The binder, a nanobody, covers a patch of helices and adjoining loops on an iron-binding protein from Alcaligenaceae. This surface combines exposed backbone groups with acidic and hydrophobic side chains.

Target sequence: MRYNAQVESYFKQPEHAGVIAIATAKAGSALAGSVQEGAAIKLSLGVDESGVIQQARFQAYGCGATIAAAEYACRWAEGKPVEQLASLTSAELMQALDLPAVKLHSAILAVEVLRDAGSKIVPSQGE

Starting binder sequence: QVQLQESGGGLVQAGGSLRLSCAASGNISGLFSMGWYRQAPGKEREFVAAISSGGGTYYADSVKGRFTISRDNAKNTVYLQMNSLKPEDTAVYYCASLSGRYWGQGTQVTVSS

Modelled complex:
Amino acid sequence: MRYNAQVESYFKQPEHAGVIAIATAKAGSALAGSVQEGAAIKLSLGVDESGVIQQARFQAYGCGATIAAAEYACRWAEGKPVEQLASLTSAELMQALDLPAVKLHSAILAVEVLRDAGSKIVPSQGE
Amino acid sequence: QVQLQESGGGLVQAGGSLRLSCAASGNISGLFSMGWYRQAPGKEREFVAAISSGGGTYYADSVKGRFTISRDNAKNTVYLQMNSLKPEDTAVYYCASLSGRYWGQGTQVTVSS
């Protein structure tokens, strides 16, 4: 199955792959999926004092759709207040990336790991 | 290596109900996101329902309100309760990990009008 140009750009040059590189007032992270399943995303959020996401980063294992879904979720989240994270749905992500139905798992992982990371935000104590 | 085994298919009249089961066995680390797919003769396989490792449930529009996916983690078993069955639901139903890596052999569901 071939991906569209946006999906290919996201998985070939994922600007949000990596770890949080700047100090922020609050932070949280989560992991969804597993290597045994064939897809996993670890997603990290750096959040300012007012509760707005300053930086989102991910590390992913899986196909191009998994990487692109994580990249999309990070792009979508930056600039938003943490309480808005629950509004991103897997259906919305599938539509935005024009992902085929067989890639539903990638969208679910990205959406669920984003919400989970948001629920784990606490004042930063350094890494 | 993970094996998936469906059961519970059969012949039922329109308006009836069936409950499909999918037992997972083998060397499984943690909970997988699992799903049901179906394929009618001459048609492509289509998504029916999914349950994520975190417990979220997802349904195709054609089955919302009629089908319910659930799981028993202690038994490594996923269920599909199918109510208000229609002839259009006639298909081979497959259990799979949602990633597409592991598949069962399928169970036939036939809904007579």

Numbering is sequential along each chain and follows no antibody scheme. In the starting design, CDR1 and CDR3 meet target Val35, Gln36 and Glu37, and CDR3 also rests against target His105. CDR2 reaches target Ile108 and Glu112, while binder framework residue Phe47 lies against target Leu104. All structures and all effects on binding described here are computed, not measured. Each trial modifies the best design so far, called the reference, which is initially the starting design.

The first trial makes the binder replacement Ser33Asn. Judged against the reference, the variant's predicted hold on the target is looser. Asparagine keeps this CDR1 position's backbone hydrogen bond to target Glu37 and adds hydrogen bonding and packing with target His105. However, binder Ser29 loses its backbone bond to target Gln36, suggesting that the larger side chain gains its contacts by displacing the loop.

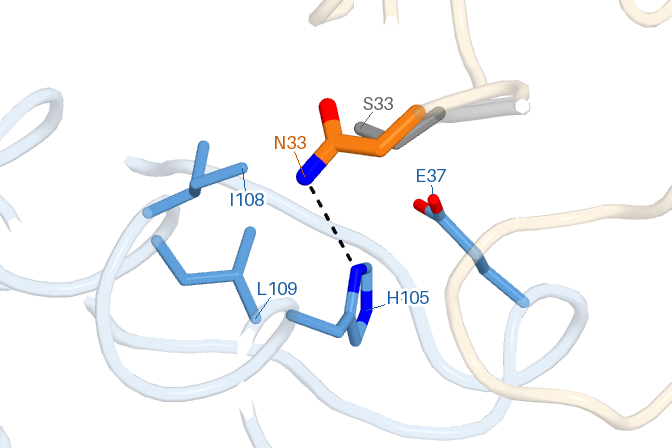
Ser33Asn near target Glu37 and His105, with the old side chain gray, the new one orange and target residues blue. Dashes in these pictures mark polar contacts in a single prediction; the text follows the consensus of the predictions, so the two can differ.

Carrying Ser99Met in CDR3, the binder is expected to attach much less firmly. The serine hydrogen-bonds to the backbone of target Glu37 and lies against target His105. Methionine has no hydroxyl and may be too long for this space, although the variant cannot be placed reliably on the target.

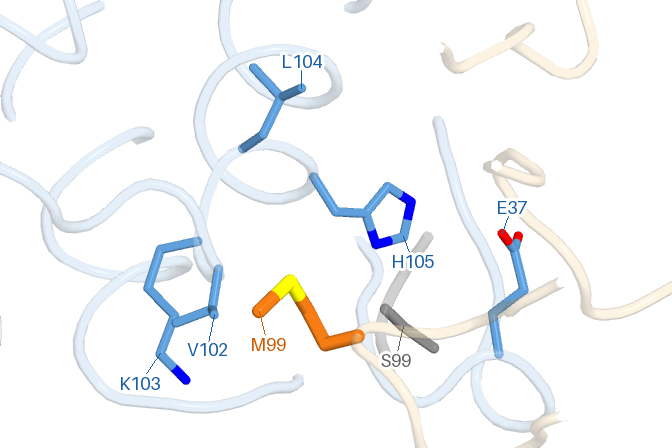
Ser99Met overlaid on the reference pose, near target Glu37, Leu104 and His105.

Pairing Tyr58Asp in CDR2 with Leu98Tyr in CDR3 has the predicted consequence of greatly weakened binding. In the reference, binder Tyr58 contacts target Ile108 and hydrogen-bonds to target Glu112, while binder Leu98 meets target His105. The variant's binding geometry is uncertain. Aspartate could repel the glutamate and the new tyrosine could crowd the histidine, but these effects cannot be separated.

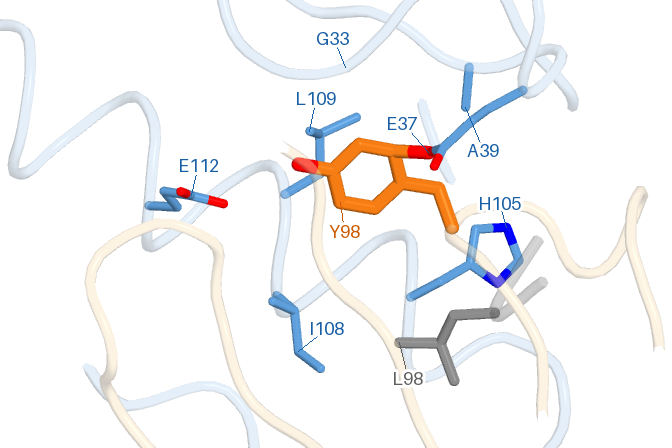
Leu98Tyr with target Glu37, His105 and Ile108.

With Ile28Phe in CDR1 and Ser52Thr in CDR2, the complex is predicted to form far less readily. Binder Ile28 only grazes target Gln36, whereas binder Ser52 hydrogen-bonds to target Glu112. Threonine retains a hydroxyl, but its extra methyl group may fit poorly. No dependable structure emerges, and either replacement could be responsible.

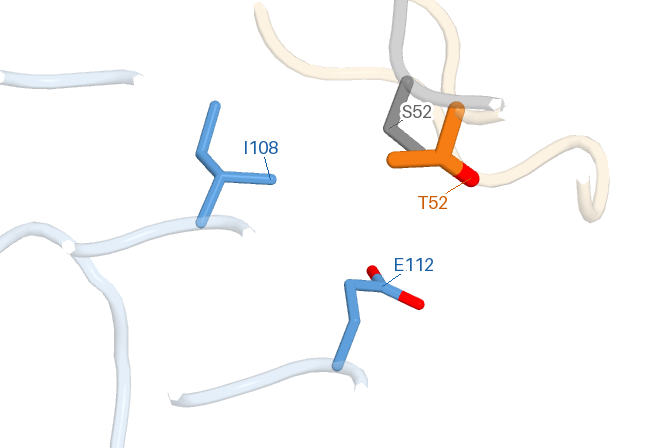
Ser52Thr beside target Ile108 and Glu112.

When Ser99Gly is introduced, the modelled complex is weaker. Glycine gives up the hydrogen bond to the target Glu37 backbone and the packing against target His105, leaving only glancing contacts. Taken with the methionine result, this suggests that the position needs a compact side chain able to donate a hydrogen bond.

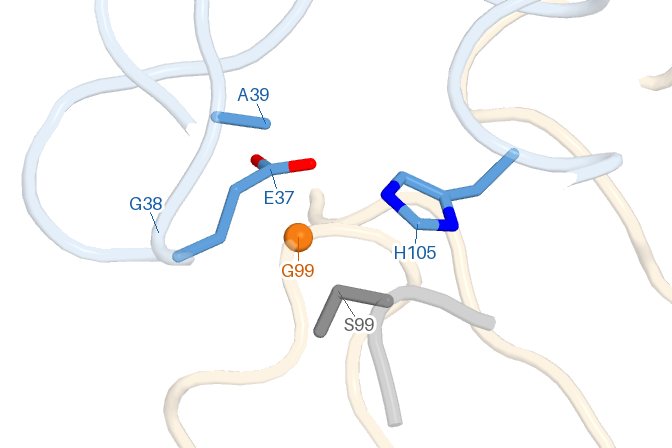
Ser99Gly with target Glu37, Gly38, Ala39 and His105.

If the binder takes on Arg101Val and Tyr102Phe in CDR3, its engagement is expected to be severely impaired. The arginine hydrogen-bonds to the backbone of target Val35 and Gln36 and lies along target Glu37, and the tyrosine also bonds to the Gln36 backbone. Neither new side chain can donate such bonds, and both make only marginal contact. Losing these polar anchors probably explains the decline, though each one's share is unknown.

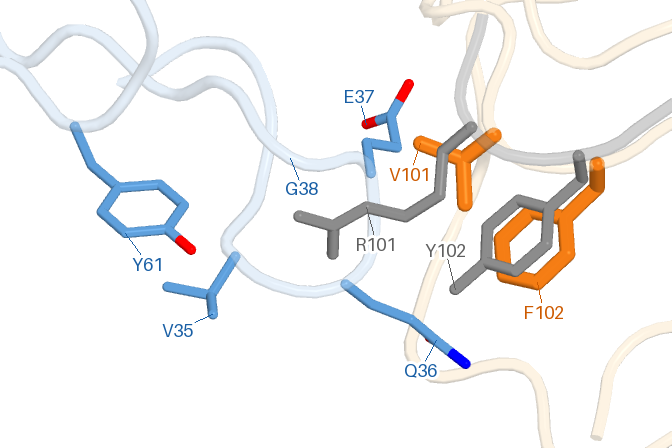
Arg101Val and Tyr102Phe near target Val35, Gln36 and Glu37.

The next trial combines Phe32Pro in CDR1 with Tyr102Lys. Relative to the reference, the computed hold on the target is much looser. The pair removes an aromatic ring that covers target Gln36 and Glu37, along with the tyrosine hydroxyl that bonds to the Gln36 backbone. Proline may also distort CDR1, but the modelled arrangement is too uncertain to tell.

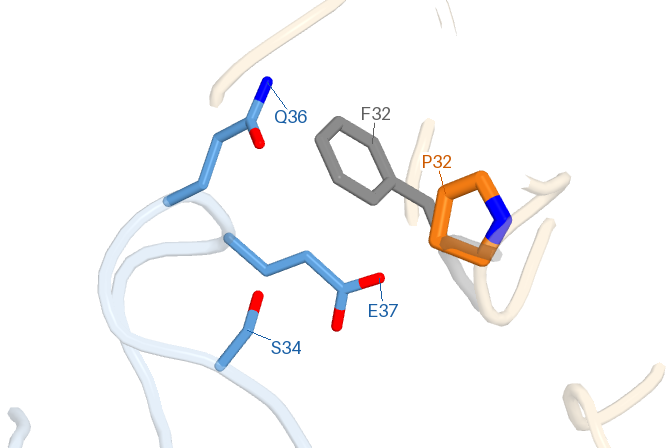
Phe32Pro beside target Ser34, Gln36 and Glu37.

Bearing Tyr58Arg, the binder is predicted to attach far less firmly. Arginine might in principle pair with target Glu112, yet no well-defined binding mode results. Tyrosine offers both a flat ring for target Ile108 and a hydrogen bond to the glutamate, a combination that a flexible, positive side chain apparently cannot replace.

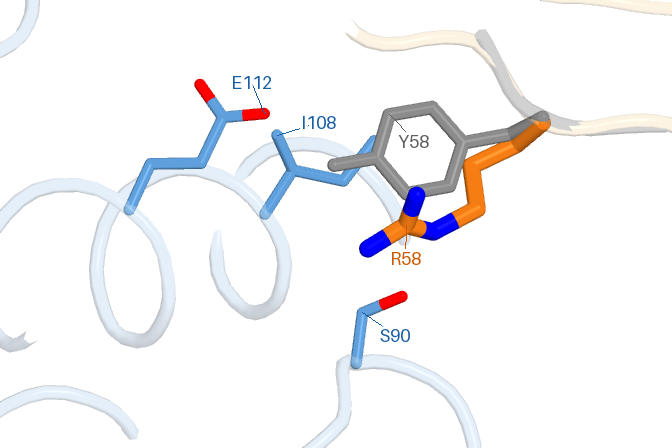
Ty58Arg overlaid on the reference pose, near target Ser90, Ile108 and Glu112.

For Ser52His, the computed consequence is sharply weakened binding. The small hydroxyl that bonds to target Glu112 gives way to a bulky ring, and the binder's placement becomes unreliable. Limited room against the target helix is a plausible cause.

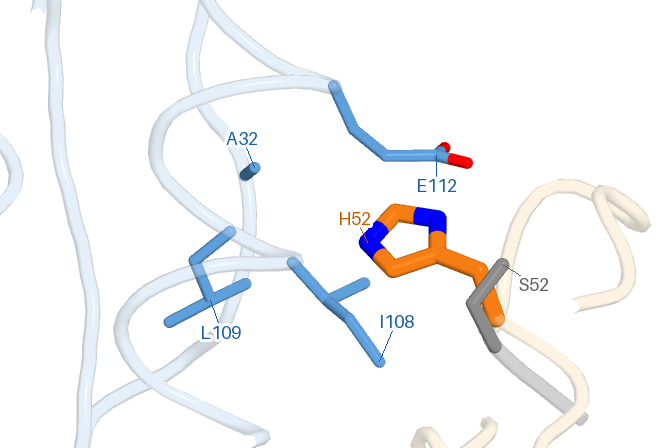
Ser52His with target Ile108, Leu109 and Glu112.

With Ser29Lys in CDR1 and Ser99Thr, the complex is predicted to form more readily, and this variant becomes the reference. Binder Lys29 makes the same backbone hydrogen bond to target Gln36 as the serine. Binder Thr99 keeps the bond to the target Glu37 backbone and the contact with target His105, while adding packing against Glu37. Its methyl group may fill spare space without sacrificing the hydroxyl, but the trial isolates neither replacement.

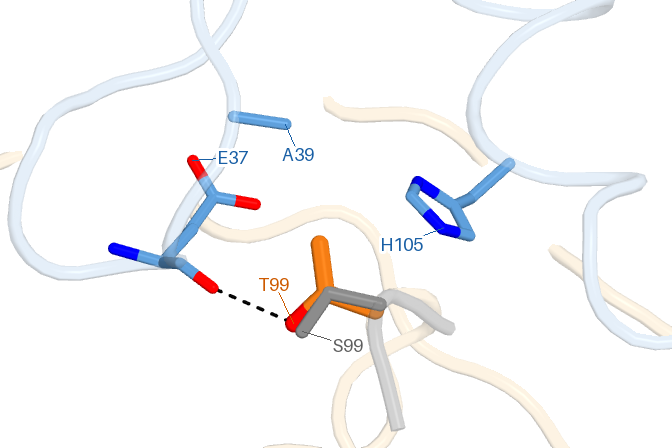
Ser99Thr among target Glu37, Ala39 and His105.

When Arg101Tyr is introduced, the modelled complex is much weaker than the new reference, and its geometry is unresolved. Arginine's long, flexible side chain reaches the backbone of target Val35 and Gln36 and brings positive charge near target Glu37. A rigid, neutral tyrosine probably cannot do the same.

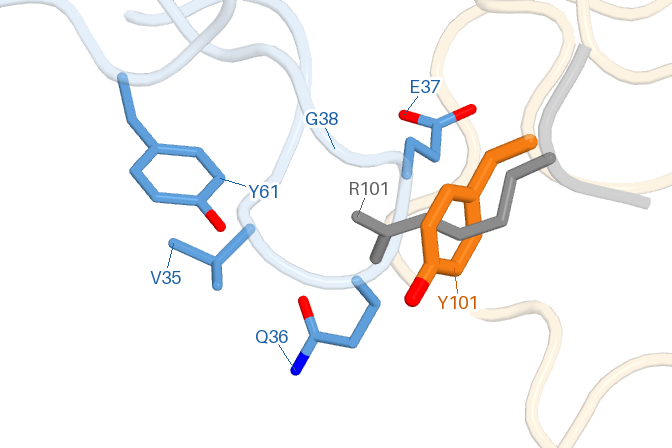
Arg101Tyr near target Val35, Gln36, Glu37 and Tyr61.

If the binder takes on Ser52Ile, its predicted engagement is greatly impaired. Isoleucine sits against target Ile108 and Glu112, and binder Leu98 also gains contact with Ile108, but the hydrogen bond from position 52 to the glutamate disappears. Extra nonpolar contact seems a poor exchange for a polar partner to this charged group.

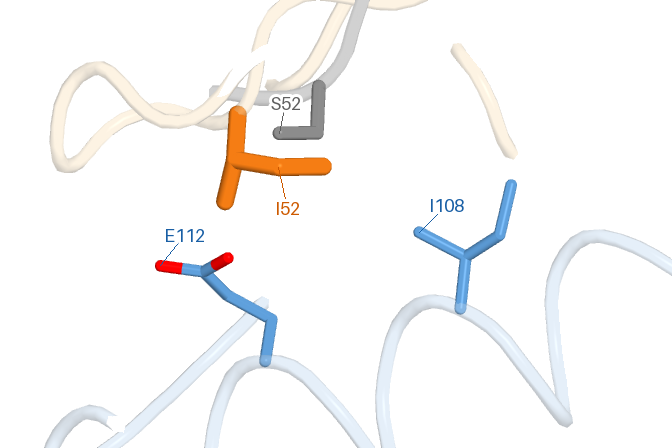
Ser52Ile beside target Ile108 and Glu112.

Judged against the reference, the Gly54Leu variant has a firmer predicted hold, and it becomes the reference, retaining Lys29 and Thr99. The CDR2 glycine scarcely reaches target Glu112, whereas leucine lies across target Glu112 and Asp116, a helical turn apart. Acidic residues have nonpolar carbons next to their charged tips, and leucine may cover these while the existing hydrogen bonds remain in place.

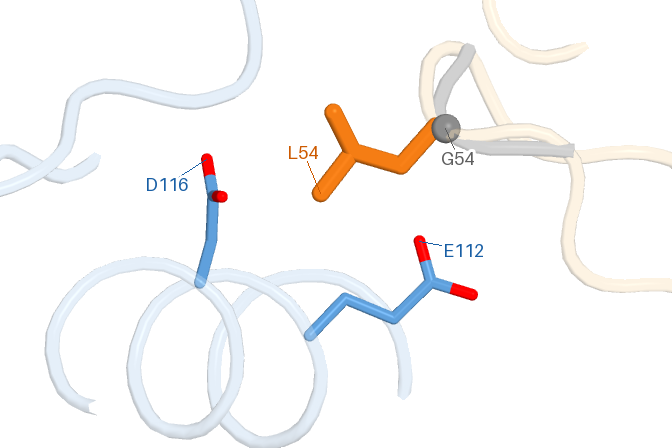
Gly54Leu with target Glu112 and Asp116.

Carrying Phe32Leu, the binder is expected to attach less firmly. Leucine still rests against target Gln36 and Glu37, and binder Ser33 gains a hydrogen bond to that glutamate. The contacts therefore do not explain the decline, although a broad ring may cover this segment better.

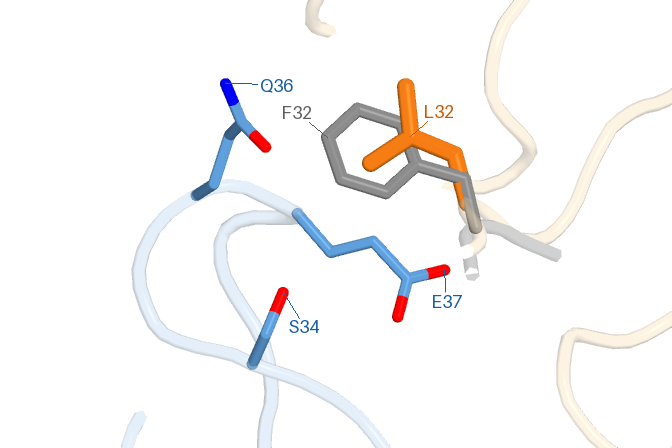
Phe32Leu near target Ser34, Gln36 and Glu37.

Ser33Ala has the computed consequence of greatly weakened binding. The position loses its backbone hydrogen bond to target Glu37, and contacts shift across CDR1. Binder Lys29 releases target Gln36, and binder Phe32 leaves target Gln36 and Glu37 for target Ala32. A new backbone bond from binder Gly30 to target Ser34 and packing of binder Leu31 against target Glu37 do not compensate. Since asparagine also disturbs the loop's contacts, serine may help to set its shape.

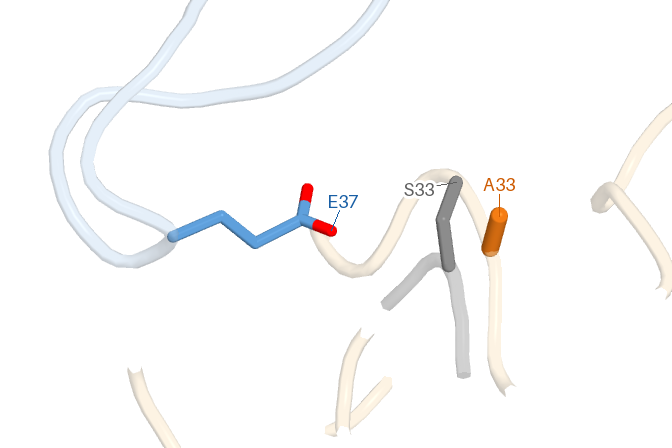
Ser33Ala beside target Glu37.

With Lys29Leu and the CDR2 replacement Gly56Ile, the complex is predicted to form far less readily. Isoleucine turns a faint contact with target Glu112 into packing, but binder Leu54 loses its contacts with target Glu112 and Asp116. Binder positions 27 and 29 also lose their backbone bonds to target Gln36. The bulky CDR2 residues may compete for one surface, though the effect of each replacement remains unknown.

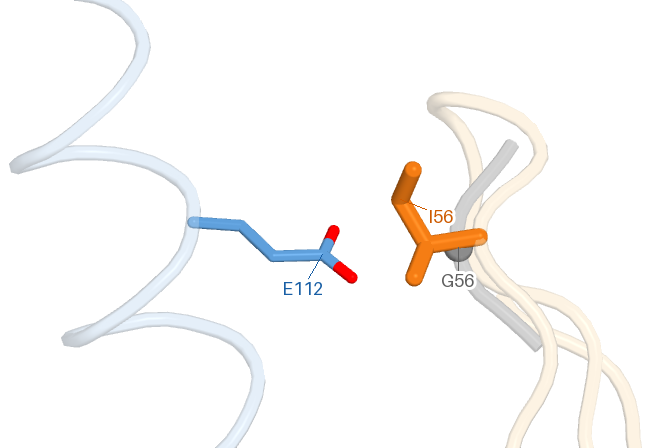
Gly56Ile beside target Glu112.

When Lys29Ser and Thr99Ser are introduced, restoring the original serines, the modelled complex is weaker. The hydrogen bonds to target Gln36 and Glu37 persist, but binder position 99 no longer fits against target Glu37 and His105. The lysine and threonine pair thus appears useful alongside binder Leu54 as well. The contacts point to threonine, although the two positions again change together.

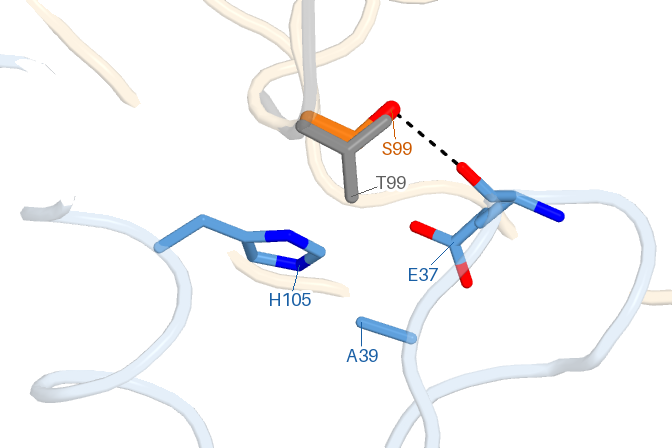
Thr99Ser among target Glu37, Ala39 and His105.

The best design overall carries Ser29Lys, Gly54Leu and Ser99Thr. It is predicted to bind far better than the starting design, and its interface is modelled with confidence.

Final binder sequence: QVQLQESGGGLVQAGGSLRLSCAASGNIKGLFSMGWYRQAPGKEREFVAAISSLGGTYYADSVKGRFTISRDNAKNTVYLQMNSLKPEDTAVYYCASLTGRYWGQGTQVTVSS

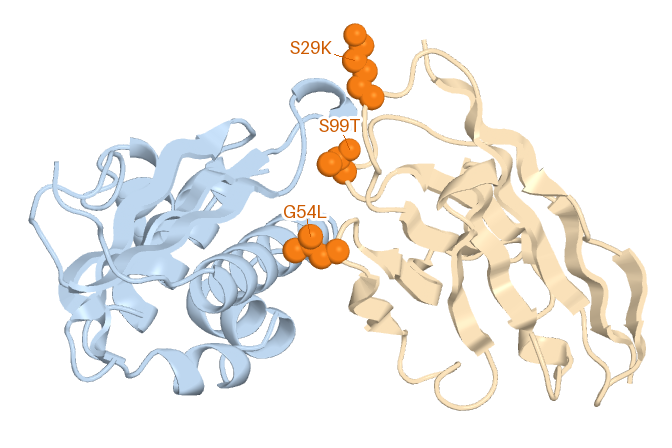
The whole final complex, with the target pale blue, the binder pale orange and the side chains from Ser29Lys, Gly54Leu and Ser99Thr as orange spheres.

The predictions favor a binder that preserves hydrogen bonds in two areas of the target and adds packing around them. At target Val35 to Glu37, they favor backbone bonds from binder positions 27, 29 and 33, with serine at 33, an aromatic ring at 32, and the side-chain donors of binder Arg101 and Tyr102. Binder position 99 suits a small hydroxyl-bearing residue, with threonine faring best when accompanied by Lys29. Along the target helix bearing Ile108, Glu112 and Asp116, the preferred binder residues are a small, polar Ser52, an aromatic, hydrogen-bonding Tyr58 and a nonpolar Leu54. Binder Phe47 and Leu98 supply hydrophobic contact with target Leu104 and His105, though neither is tested alone. The predictions disfavor bulk at binder position 52, a long or absent side chain at 99, and new contacts gained at the cost of established hydrogen bonds.